The target is a nucleotide excision repair protein from Pseudomonas otitidis, possibly a single domain of it.

Target sequence: MAPDIPQDEDERWEWVKYQLRTRGHSLAEVARRLGVSSAAVKNAKRQPYPRVERAIAALLELAPAQLWPERRHPTLGTTGPSTASNVRTTVASDEED

Starting nanobody, numbered sequentially along the chain: QVQLQESGGGLVEAGGSLRLSCLGSGLISDLLLMGWFRQAPGKEREFVASISSRRNRTNYADSVKGRFTISRDNAKNTVYLQMSSLKPEDTAVYYCAGTTTGFDEVWGQGTQVTVSS

In silico complex, binder last:
Amino acid sequence: MAPDIPQDEDERWEWVKYQLRTRGHSLAEVARRLGVSSAAVKNAKRQPYPRVERAIAALLELAPAQLWPERRHPTLGTTGPSTASNVRTTVASDEED
Amino acid sequence: QVQLQESGGGLVEAGGSLRLSCLGSGLISDLLLMGWFRQAPGKEREFVASISSRRNRTNYADSVKGRFTISRDNAKNTVYLQMSSLKPEDTAVYYCAGTTTGFDEVWGQGTQVTVSS
């Protein structure tokens, strides 16, 4: 059931591009829908970029943790949703546009 | 924007079962993906299970495979997490979450599950 996702960063990124294409999607679509450049989207290859990670994962019908098990996933407070970590990550990612 | 509300948490003995529910205030079929996360005291939140809107594709964390089942009932606008063979290490606050078409996250407030030995 679970897909056999490459563990290597370069192989995984090529796998992601292929899977998006076979489903009628693309990284260019991700860039357009998020309002960021294609270069900004490519930053998710090498480093955490939560909004891009969510977009790619959702289009592949996966949770981000399955694509990037080594990365931190959205951080919530002990009693419920928190925006602290996500806000800082989002701002940094937008600046790479 | 869809708002999510969890229910069904509680105290259960090890080996027992619970079913969590996540009710949406707007159509959950409009979310690309819905899922469950959990956070135990002193630990980071972790992914538990997800289900996609388009193909009902389900995914599970390794720690819950074979014991938990995620499902969706669009007529009741609800996602369920059926938990079986519960262990003390499953004790956590369980959060329902979804991904919008704009790729934003929406989260519920959480429901406590406590598994006693």

All structures and binding outcomes here are computed, not measured.

Step 1 mutates the binder's CDR2, Arg57 to Phe and Asn59 to Ser. Arg57 hydrogen-bonds to the backbone of target Leu60 and touches Leu62; Asn59 hydrogen-bonds to target Gln66 and the Glu61 backbone. With both mutations, the binder likely ranks below the starting design, which remains the working design. No reliable pose emerges, possibly because those hydrogen bonds are lost.

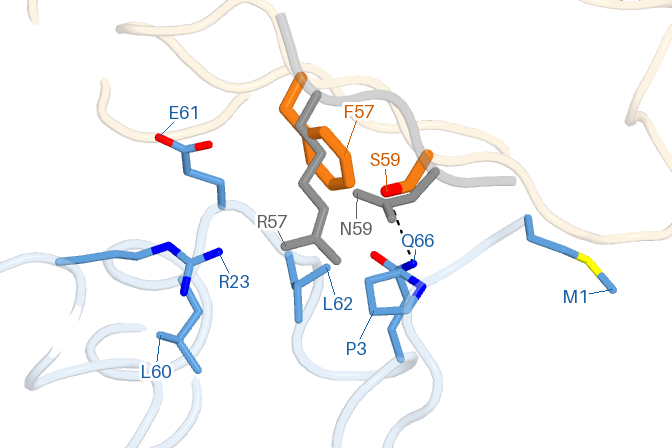
Arg57 to Phe and Asn59 to Ser near target Arg23, Glu61 and Gln66, with old side chains gray, new ones orange and target residues blue. Only one of the repeated predictions is pictured each time, with dashes for its possible hydrogen bonds; the text goes by what most predictions agree on, which may be fewer bonds.

Step 2 pairs Ser52 to Phe (CDR2) with Asp104 to Glu (CDR3). Ser52 hydrogen-bonds to target Glu61, and Asp104 forms a salt bridge with target Arg51. The predicted call is much weaker binding. The pose is uncertain; Phe lacks serine's hydroxyl and may crowd Glu61, but either mutation could be responsible.

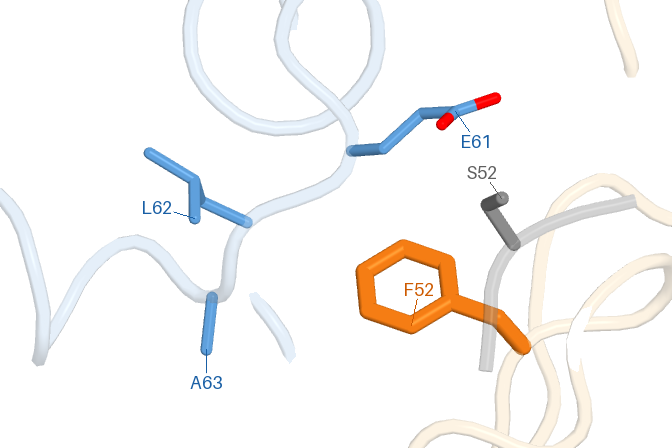
Ser52 to Phe beside target Glu61, Leu62 and Ala63.

Step 3 combines Leu31 to Phe, at a CDR1 position without steady contacts, and Arg57 to Ile, removing a positive charge near target Arg23. Afterward, predicted affinity is about the same, so neither is kept. In a shifted pose, Ile57 rests against target Glu61 and Phe31 stays uninvolved. Arg57's hydrogen bond appears dispensable.

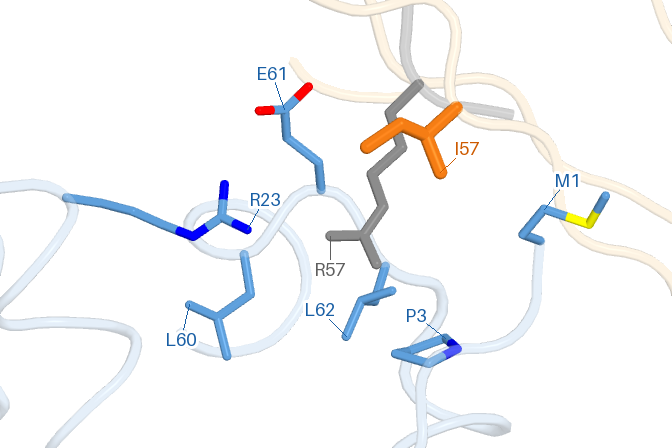
Arg57 to Ile near target Arg23, Leu60 and Glu61.

Step 4 takes Leu33 to Gly (CDR1) and Arg55 to Tyr (CDR2). Both old residues touch target Glu61, and Arg55 forms a salt bridge with it. The variant's affinity is estimated to be far below the working design's. It has no dependable pose, perhaps because Glu61 loses a hydrophobic neighbor and a charged partner together.

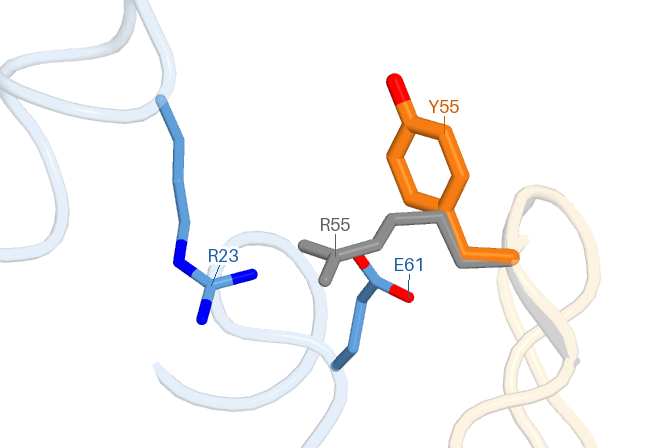
Arg55 to Tyr, overlaid on the earlier pose, with target Arg23 and Glu61.

Step 5 changes Thr58 to Trp in CDR2, where threonine only grazes target Met1. With Trp58, the binder likely ranks far below the working design. The model cannot place it reliably, and such a faint original contact does not explain why.

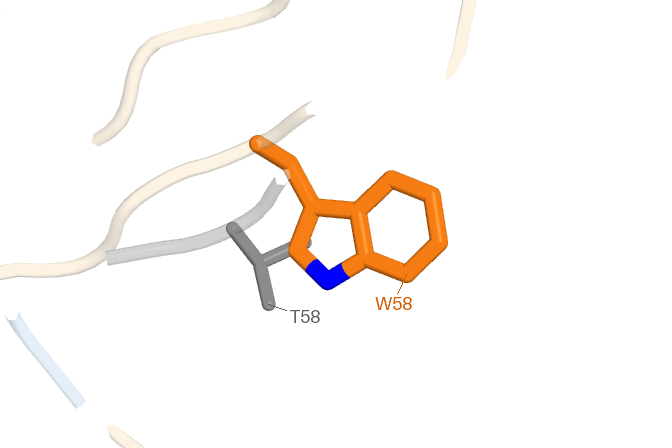
Thr58 to Trp, with no target residue close enough to draw.

Step 6 is Arg57 to Val alone, again replacing the residue that reaches target Leu60 and Leu62 and sits near Arg23. The prediction is stronger binding, and this becomes the working design. The pose shifts and Val57 lies against target Glu61. Relief of charge repulsion may help, but Ile and Phe also remove the charge, so valine's small size or their accompanying mutations probably matter too.

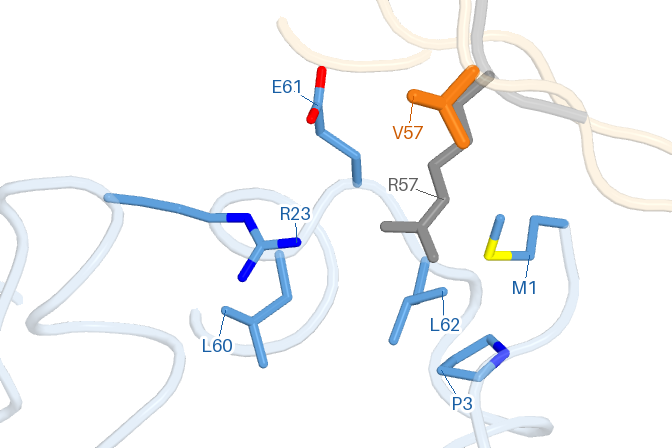
Arg57 to Val near target Arg23, Leu60 and Glu61.

Step 7 changes Leu33 to Met, where leucine touches target Glu61. After this mutation, computed affinity is essentially unchanged, and it is set aside. Met33 also reaches target Ala58 in a shifted pose, but seems simply to fill leucine's hydrophobic role.

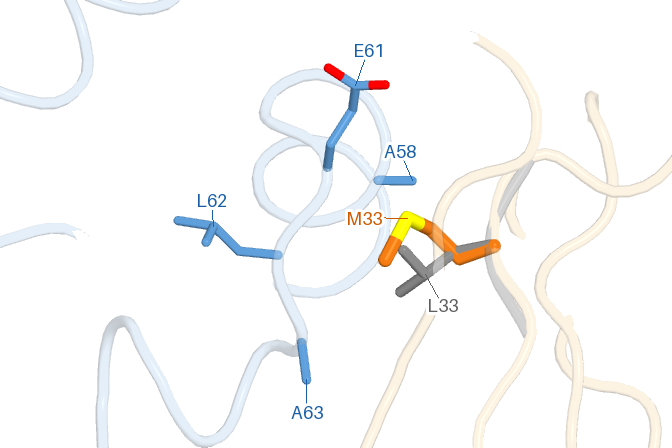
Leu33 to Met beside target Ala58 and Glu61, with the old binder overlaid on the new pose.

Step 8 mutates CDR3, Thr99 to Tyr and Glu105 to Ser. Thr99 sits against target Ala58 and Glu105 against Arg54, on the same helix. Estimated affinity is far lower than the working design's. No trustworthy pose results; Tyr may be too bulky beside the helix, or Ser too short to reach Arg54.

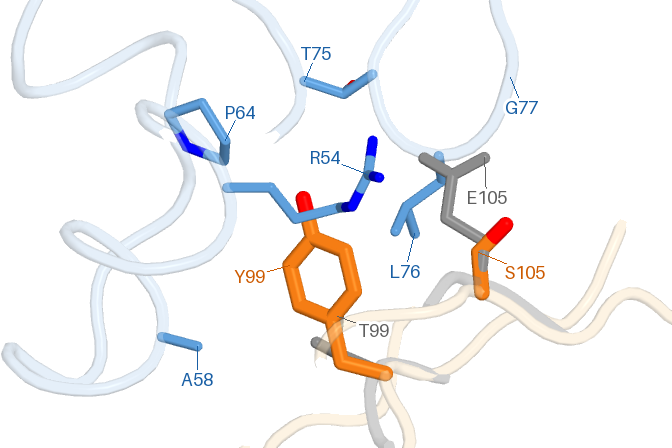
Thr99 to Tyr and Glu105 to Ser, overlaid on the earlier pose, near target Arg54 and Ala58.

Step 9 takes Glu105 to Tyr, replacing an acid that lies along target Arg54. With Tyr105, the binder likely ranks alongside the working design, which stays. The ring keeps the contact as the pose shifts, and binder Asp104 gains a salt bridge to Arg54, suggesting that position 105 need not be charged.

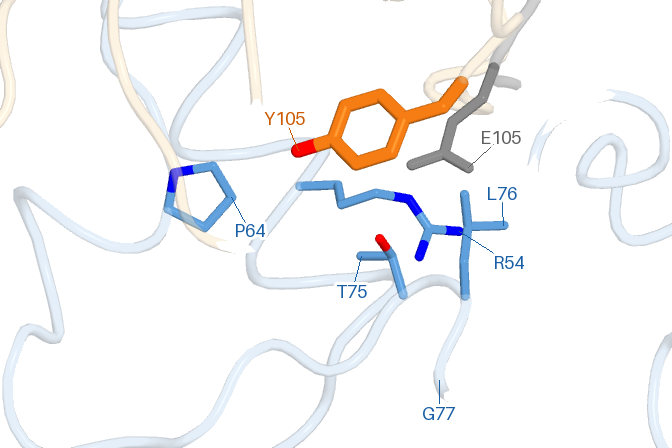
Glu105 to Tyr near target Arg54 and Leu76.

Step 10 changes Gly102 to Tyr in CDR3, where the glycine backbone hydrogen-bonds to target Arg51. The predicted call is reduced binding. The pose shifts, the bond disappears, and Tyr102 merely brushes target Arg33 and Leu34. A large ring probably disturbs the loop's fit.

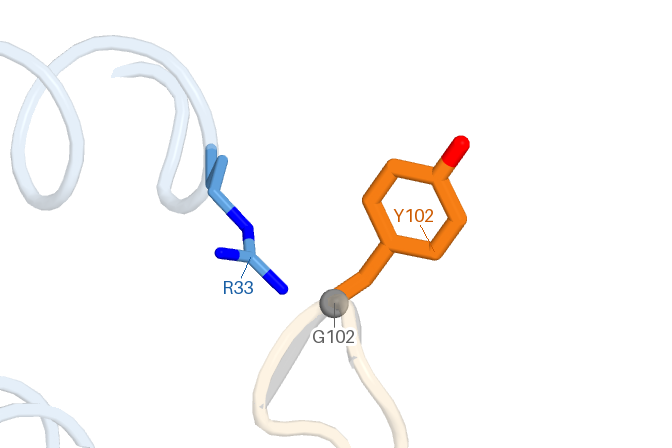
Gly102 to Tyr beside target Arg33, with the old binder overlaid on the new pose.

Step 11 joins Thr101 to Gln with Glu105 to Tyr. Thr101's backbone hydrogen-bonds to target Arg33, and Glu105 touches Arg54. After both, predicted affinity is higher, and the pair enters the working design. Both contacts persist in a shifted pose, and binder Asp104 again pairs with Arg54. Since Tyr105 alone was neutral, the gain probably needs Gln101, whose longer polar side chain may suit Arg33.

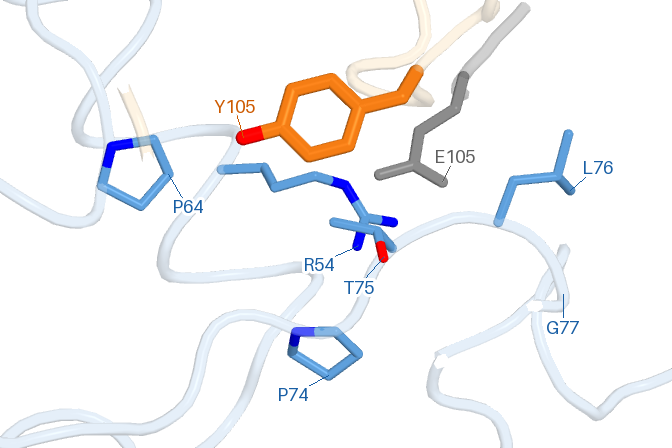
Glu105 to Tyr near target Arg54, Pro74 and Leu76.

Step 12 changes Thr99 to Asp, where threonine now only grazes target Ala58. The variant's affinity is estimated to be far below the working design's. Its pose is unresolved. Losing that light contact explains little; the position may help shape CDR3 or tolerate charge poorly.

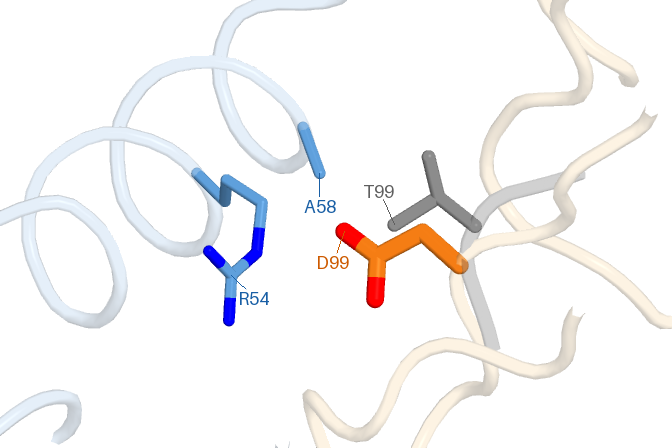
Thr99 to Asp near target Arg54 and Ala58.

Step 13 combines Leu33 to Met and Arg55 to His. Leu33 touches target Ala58 and Glu61; Arg55 forms a salt bridge with Glu61 but lies near the like-charged target Arg23. With these mutations, the binder likely ranks above the working design and replaces it. Met33 keeps leucine's contacts, while His55 hydrogen-bonds to Glu61 through both backbone and side chain. Histidine plausibly holds the acid without repelling Arg23, though it is never tested apart from Met33.

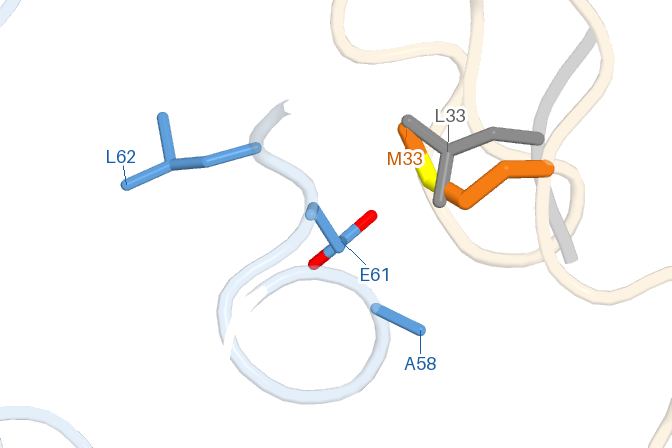
Leu33 to Met beside target Ala58, Glu61 and Leu62.

Step 14 pairs Ser52 to Ala with Thr99 to Arg. Ser52 hydrogen-bonds to target Glu61, and Thr99 lightly touches Ala58. Binding is predicted to fall sharply. No pose is convincing. Ala cannot make serine's hydrogen bond, and Arg99 may repel target Arg51 and Arg54, but the effects cannot be separated.

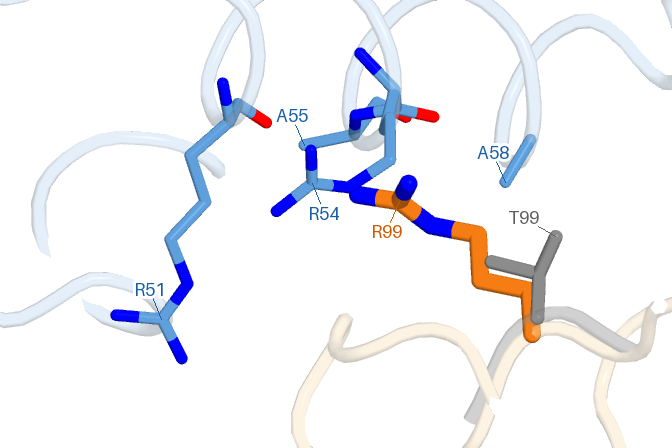
Thr99 to Arg, overlaid on the earlier pose, near target Arg51, Arg54 and Ala58.

Step 15 takes Phe103 to Leu and Tyr105 to Phe in CDR3. Phe103 nestles among target Arg33, Leu34, Ala55, Ala58 and Leu59, while Tyr105 touches Arg54 and Pro74. Afterward, computed affinity is much lower. The binder docks differently, with Leu103 at target Leu27 and Lys42, and Phe105 at Lys17, Tyr18 and Arg21. Leucine probably underfills the original hydrophobic pocket, though losing tyrosine's hydroxyl may contribute.

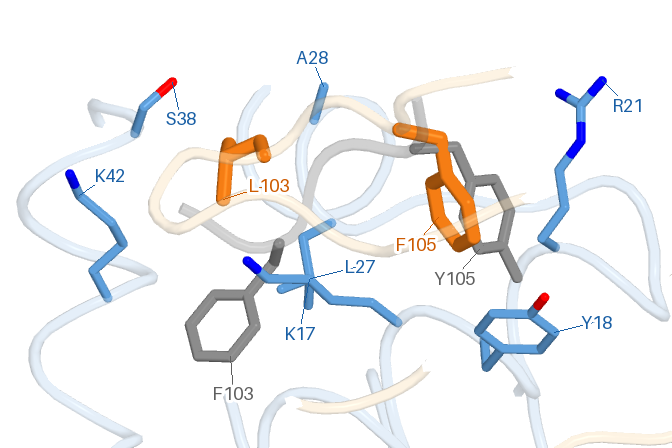
Phe103 to Leu and Tyr105 to Phe near target Tyr18, Arg21, Leu27 and Lys42, with the old binder overlaid on the new pose.

Step 16 combines Ser53 to Met, at a CDR2 position without steady contacts, and Gly102 to Asn, where glycine now skims target Leu34 and Arg51. Estimated affinity is close to the working design's, and neither is kept. The pose shifts, Met53 finds no lasting partner and Asn102 just brushes Leu34, so a modest side chain seems tolerable at 102.

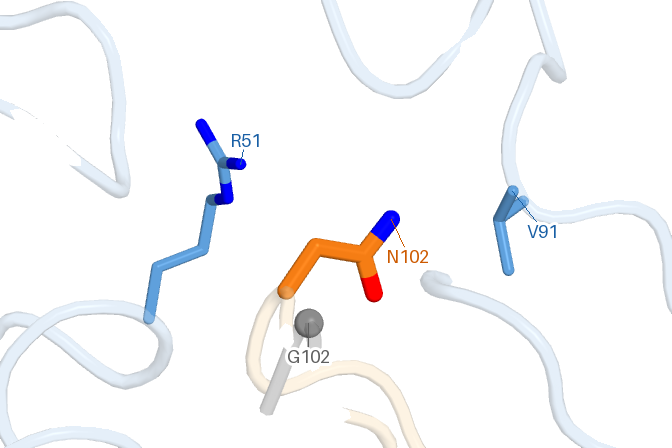
Gly102 to Asn near target Arg51 and Val91.

Step 17 changes Met34 to Val, at a CDR1 position with no regular target contact. With Val34, the binder likely ranks level with the working design, which stands. Although the pose shifts, valine also stays out of the interface, which may explain the result.

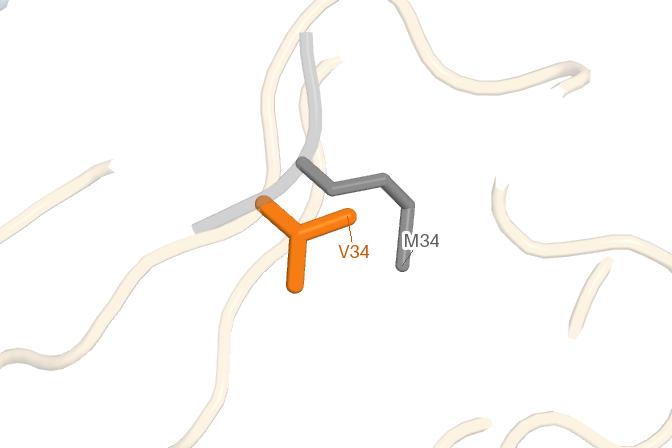
Met34 to Val, with no target residue close enough to draw.

The best design comes from step 13 and carries Leu33 to Met, Arg55 to His, Arg57 to Val, Thr101 to Gln and Glu105 to Tyr. It is predicted to bind far better than the start, with a confidently modelled interface.

Final sequence: QVQLQESGGGLVEAGGSLRLSCLGSGLISDLLMMGWFRQAPGKEREFVASISSRHNVTNYADSVKGRFTISRDNAKNTVYLQMSSLKPEDTAVYYCAGTTQGFDYVWGQGTQVTVSS

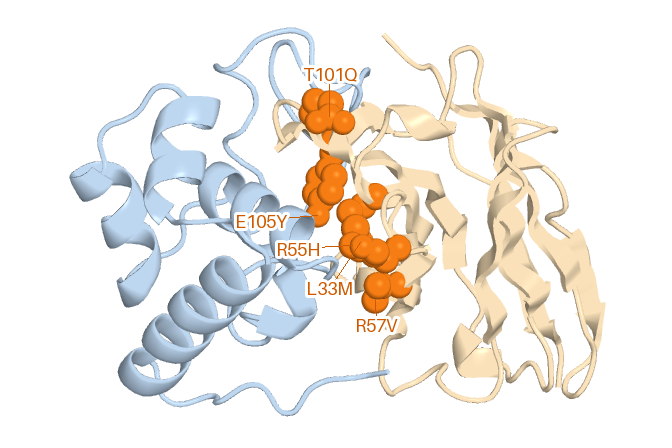
The final complex, with the target pale blue, the binder pale orange and side chains that differ from the start as orange spheres.

The predictions favor a binder that holds two neighboring patches. On the target's helices, they favor aromatic Phe103 among Leu34, Ala55, Ala58 and Leu59, polar Gln101 hydrogen-bonding to Arg33, and acidic Asp104 with Tyr105 at Arg54. Hydrophobic binder residues at 32 and 33 cover Ala58. At the target's Glu61 loop, they favor hydrogen bonding from Ser52, His55 and Asn59, plus a small hydrophobic Val57, in a design with no arginine at 55 or 57 near target Arg23.

They disfavor Trp at binder position 58, Asp at 99 and Tyr at 102. Every variant that replaces Thr99, Ser52, Asn59 or Phe103, or cuts position 33 to Gly, is also predicted to bind less well, though of these positions only 99 shows that loss with a lone mutation.